# Mutating a minibinder against a phasin domain-containing protein

The target is a phasin domain-containing protein from Alphaproteobacteria.

Target sequence: MWNPVVAFGAEWNSRFVEQWASMSGEWQAFVKRRLKEDLKLGQHLAAAKGAEEMWKIYIDFWQKALREYAHEFALLSKKAGNVLETGIEAAQRSAEQSAMPHH

Starting binder sequence: SERRRRAEERARELVADLIATLRRYQRIVDENPFGSTDPDVAIAYNPFVVDFYPGSVTAEIISTLEAGA

All structures and mutation effects described here come from computation, and none has been measured in the lab.

## Binder helices 2 and 1

What happens when A42Y puts an aromatic ring on binder helix 2?

Result: The mutation is predicted to be neutral, so the starting sequence remains the working design. Alanine only grazes target W27, whereas tyrosine rests against it. Binder Y45 also trades target V31 for W27, so the ring may rearrange the packing more than it adds to it.

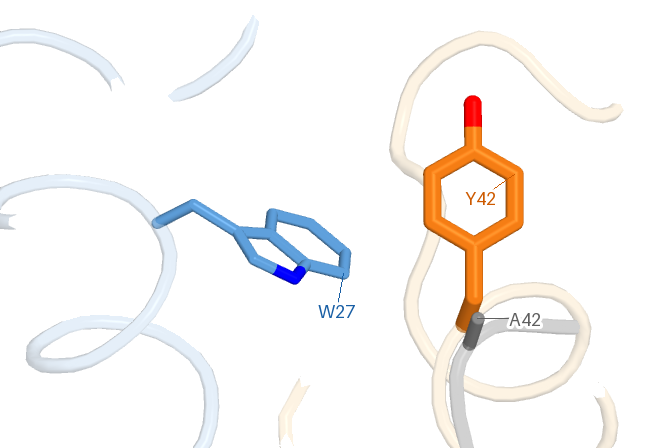
A42Y beside target W27, with the old side chain in gray, the new one in orange and target residues in blue. The close-ups each come from a single predicted structure, whose polar contacts are dashed; the text follows the consensus of the predictions, so the two can differ.

What does reversing a charge on helix 1 with R23E do?

Result: This is a predicted gain, and E23 enters the working design. Arginine brushes target L39 and Q43, while glutamate brushes only L39. The binder shifts, bringing its V29 onto target V31 and its P47 onto target F30 and V31, as its Y25 and S36 lose their packing. The benefit may come from this new seating, or from a negative charge suiting a target stretch rich in lysine and arginine.

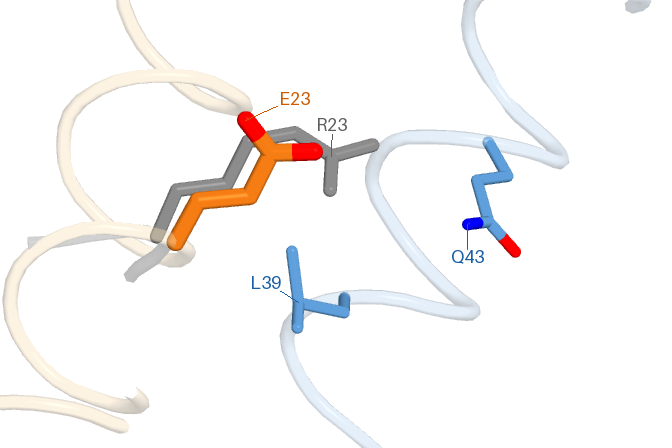
R23E with target L39 and Q43.

How does V15E, an acid in place of a valine on helix 1, fare?

Result: It is expected to hurt badly, and V15 stays. Valine sits against target L45 and A46, but the glutamate candidate cannot be placed reliably on the target at all. The likely cause is the cost of burying a charge against nonpolar side chains.

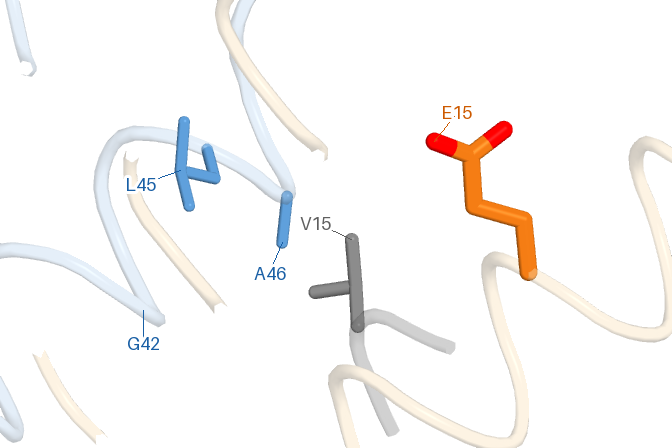
V15E laid onto the working design's pose, with target G42, L45 and A46.

What if Q26E turns an amide on the same helix into an acid?

Result: The candidate shows a predicted loss and is set aside. Glutamine lies against target L39, while glutamate only skims L35 and L39. The binder moves, giving up the packing its V29 and P47 gained with R23E and recovering that of its Y25 and S36. This reversal may account for the loss.

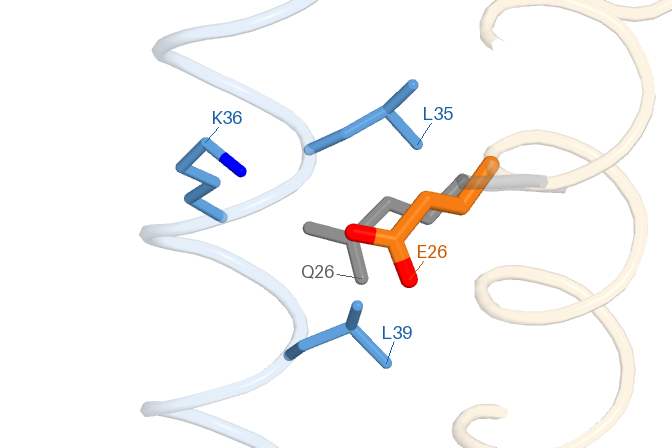
Q26E with target L35, K36 and L39.

## Around target Q28 to D38

Does N32K, a positive charge in the binder's loop, make a difference?

Result: No real change is predicted, and N32 is retained. Asparagine makes only glancing contact with target Q28, and lysine finds no lasting partner, which suggests that little rests on this position.

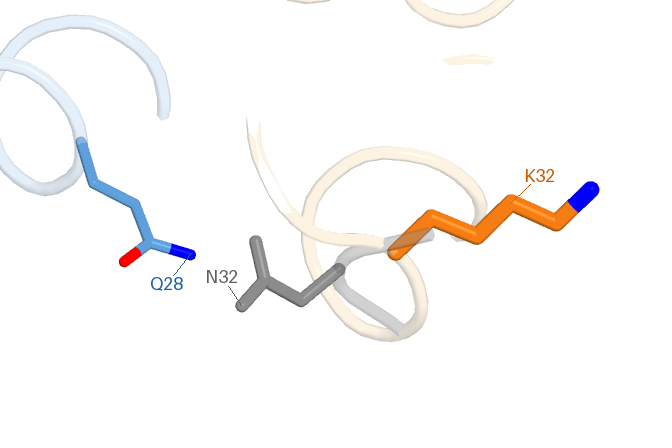
N32K near target Q28.

What comes of making a helix 3 position polar with V50N?

Result: The mutation is predicted to be harmful, so V50 stays. Valine lightly touches target L35 and D38, whereas asparagine holds no consistent contact. Binder P47 comes off target W27 and F30, and binder V29 off target V31, while binder Y25 and S36 regain their packing. A similar exchange accompanies Q26E, hinting that valine helps support the more favorable arrangement.

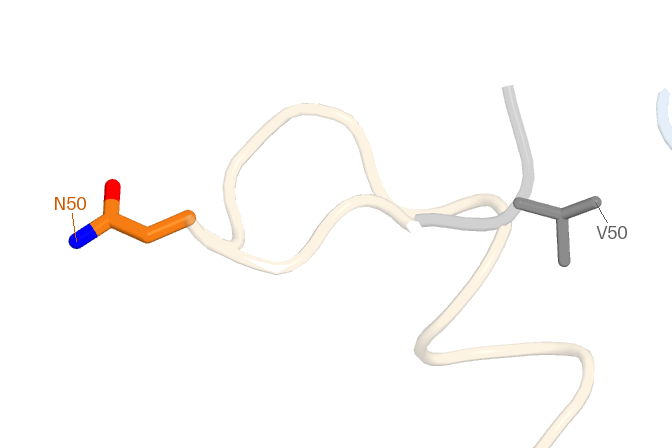
V50N, with the earlier binder laid onto the new pose and no target residue near enough to draw.

How does the binder respond when Y45L removes a ring from helix 2?

Result: The swap is predicted to be harmless, though it is not adopted. Tyrosine leans on target V31, while leucine just reaches W27 and V31. Binder V50 picks up packing against target L35, which may compensate.

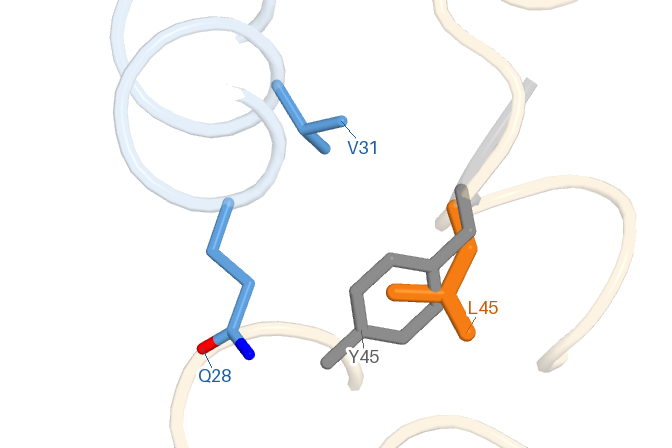
Y45L with target Q28 and V31.

## Helix 3 opposite target W55 and Y58

What does a longer side chain do in A59L?

Result: It is expected to help, and L59 joins E23 in the working design. Alanine has no stable contact, but leucine reaches both W55 and Y58 of the target, whose broad aromatic faces suit a nonpolar partner. Binder V50 also meets target L35, binder D51 meets target R34, and binder E66 forms a hydrogen bond to target W55. Covering the two rings is probably the main benefit.

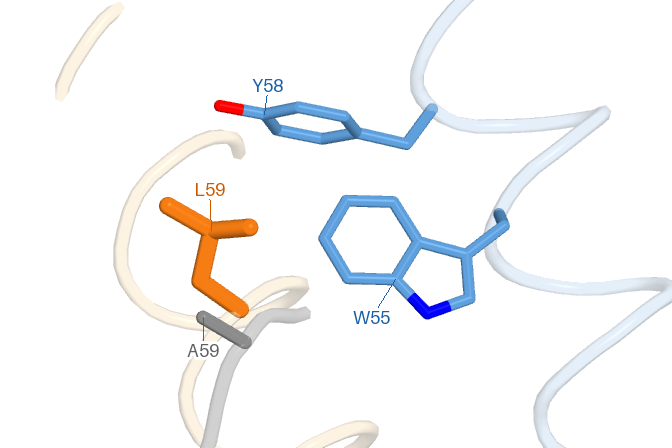
A59L with target W55 and Y58.

And if L59V shortens that side chain?

Result: The prediction is about level, so leucine stays. Valine keeps target Y58 but lets go of W55, and binder P47 and P54 shed some packing too. Reaching one ring may be enough at this position.

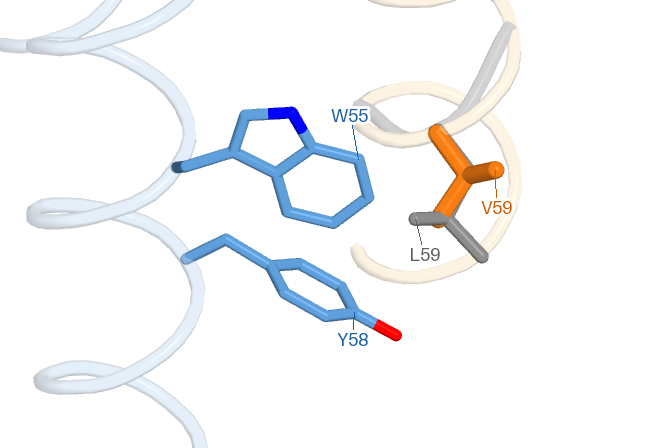
L59V with target W55 and Y58.

## The far ends of helices 1 and 3

How does Q26E behave now that the binder carries L59?

Result: This time it is predicted to be neutral, and Q26 is kept. Packing against target L39 again gives way to light touches, here on L35, K36 and L39. Binder P47 loses packing, but binder Y25 meets target L35, and the backbone at binder V29 and N32 hydrogen-bonds to target Q28. Those bonds, or the support of L59, may offset the earlier penalty: a mutation's effect can depend on its background.

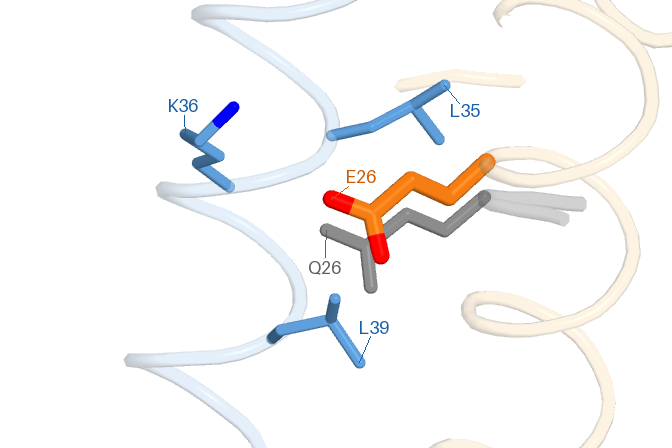
Q26E in the L59 background, with target L35, K36 and L39.

What follows when E66L replaces an acid late in helix 3 with leucine?

Result: Neither gain nor loss is expected, and E66 remains. Both side chains lie against target A51, but only glutamate can accept a hydrogen bond from target W55. That bond appears dispensable, perhaps because water can satisfy the same groups.

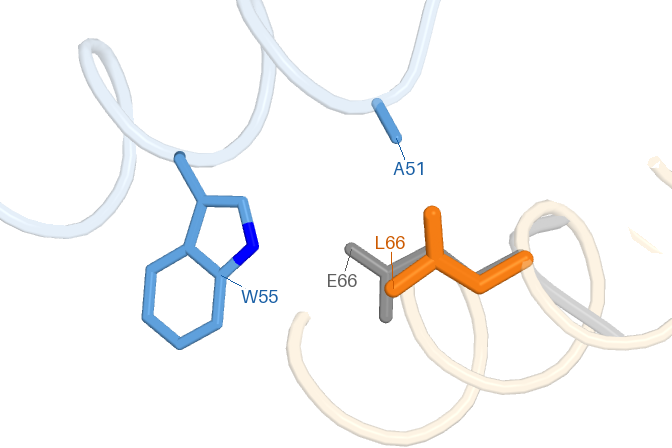
E66L with target A51 and W55.

Where does V29Q, a longer and polar side chain on helix 1, leave the design?

Result: Roughly where it was, by prediction, so V29 stays. Valine contacts target V31, K32 and L35, and glutamine keeps the last two. Binder L22, Y25 and Q26 all gain packing on target L35, while binder P47, P54 and E66 each lose some elsewhere. These changes plausibly cancel out.

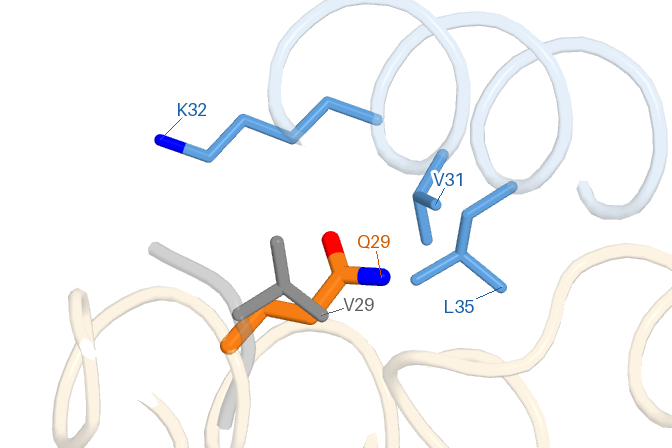
V29Q with target V31, K32 and L35.

## Along target D38 to A46

What is the effect of P54A, which exchanges a proline within helix 3 for alanine?

Result: The mutation is predicted to be helpful, and the working design now carries A54 with E23 and L59. Proline presses against target D38 and L41, which alanine only brushes. Binder E23 settles onto target L39, while binder V50 and D51 lose packing on target L35 and R34, respectively. The contacts do not readily explain the gain. One possibility is a more regular helix, since alanine has the backbone NH that proline lacks.

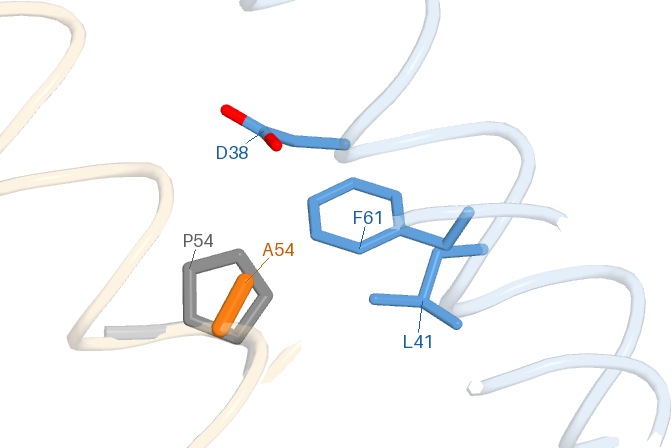
P54A with target D38, L41 and F61.

Does one extra carbon matter in V15I?

Result: It is predicted to make little difference, and valine is retained. Isoleucine rests on the same target residues, L45 and A46. Set beside V15E, this suggests that nonpolar character matters more here than exact size.

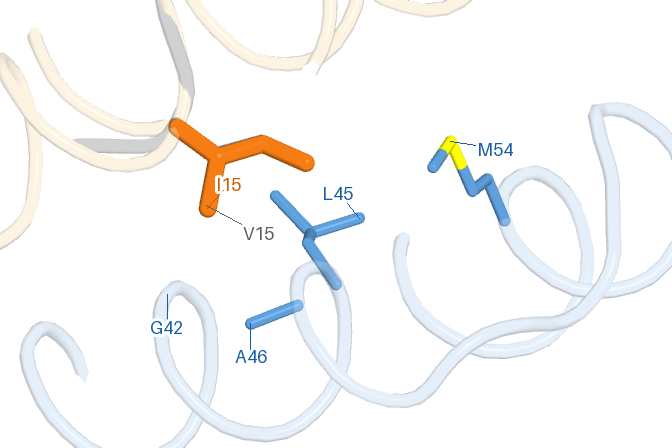
V15I with target G42, L45, A46 and M54.

## The patches at target V31 and W55

What does Y45L do in a binder that has both A54 and L59?

Result: Once more it is predicted to be harmless, and it is not carried forward. Tyrosine now hydrogen-bonds to target Q28 as well as leaning on V31, while leucine merely grazes V31. Binder F34 gains packing on both of those residues and binder Q26 on target L39, possibly making up the difference.

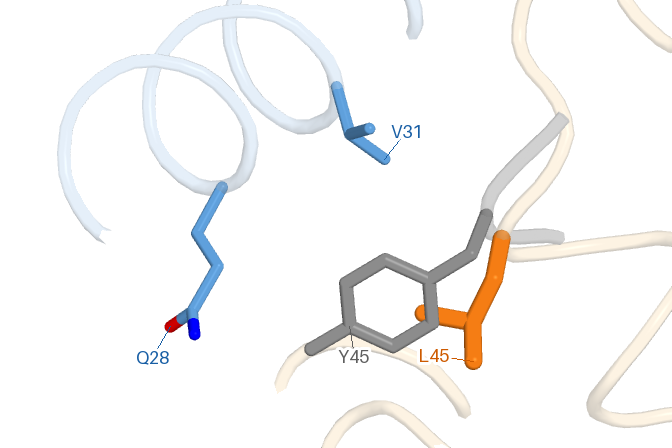
Y45L in the A54 and L59 background, with target Q28 and V31.

How does a flexible, unbranched side chain compare in L59M?

Result: The two are expected to perform alike, and L59 stays. Methionine covers target W55 and Y58 as leucine does, although binder E66 slips off target A51. The site seems to accept several nonpolar shapes larger than alanine.

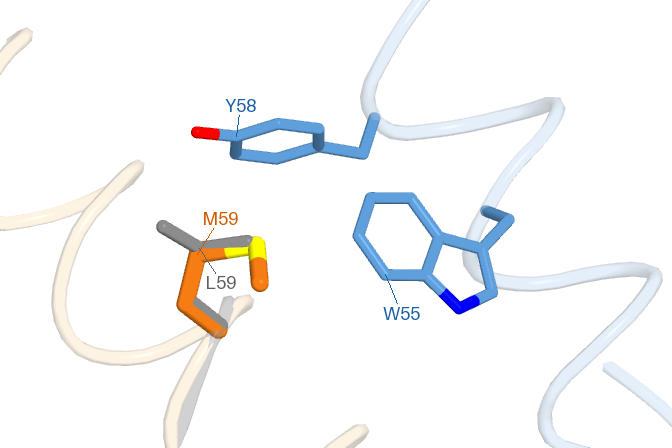
L59M with target W55 and Y58.

## The whole interface

The best design overall combines R23E, P54A and A59L. It shows a large predicted gain over the start, and its interface is modelled with confidence.

Final binder sequence: SERRRRAEERARELVADLIATLERYQRIVDENPFGSTDPDVAIAYNPFVVDFYAGSVTLEIISTLEAGA

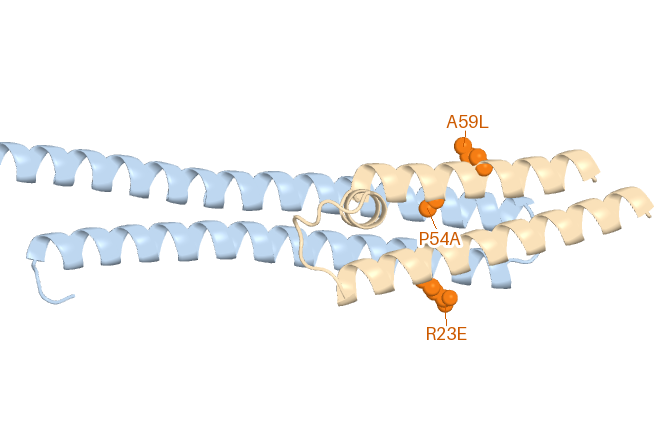
The final complex, with the target in pale blue, the binder in pale orange and the side chains from R23E, P54A and A59L as orange spheres.

The predictions favor a binder that lays nonpolar side chains along the target's helices. On helix 1, binder V15, I19, L22 and V29 follow the target from V31 to A46, and position 15 is best kept as valine or isoleucine. Glutamate is preferred to arginine at binder position 23.

On helix 3, binder P47 sits against target W27, F30, V31 and R34, while binder F48 and F52 meet target Y69 and W62, respectively. Binder D51 adds a salt bridge to target R34 and a hydrogen bond to Y69, despite lying near the like-charged target D38. Binder T58, I61, I62 and L65 line the target surface around M54. None of these binder positions is varied, so their roles rest on the modelled structure alone. Among those that are, the predictions favor alanine over proline at 54, and leucine, methionine or valine at 59, facing target W55 and Y58.

Binder positions 29, 32, 42, 45 and 66 tolerate the substitutions tried. The predictions argue most strongly against glutamate at binder position 15, and also against asparagine at 50. Glutamate at 26 is harmful in one background and neutral in another, so it offers no predicted advantage.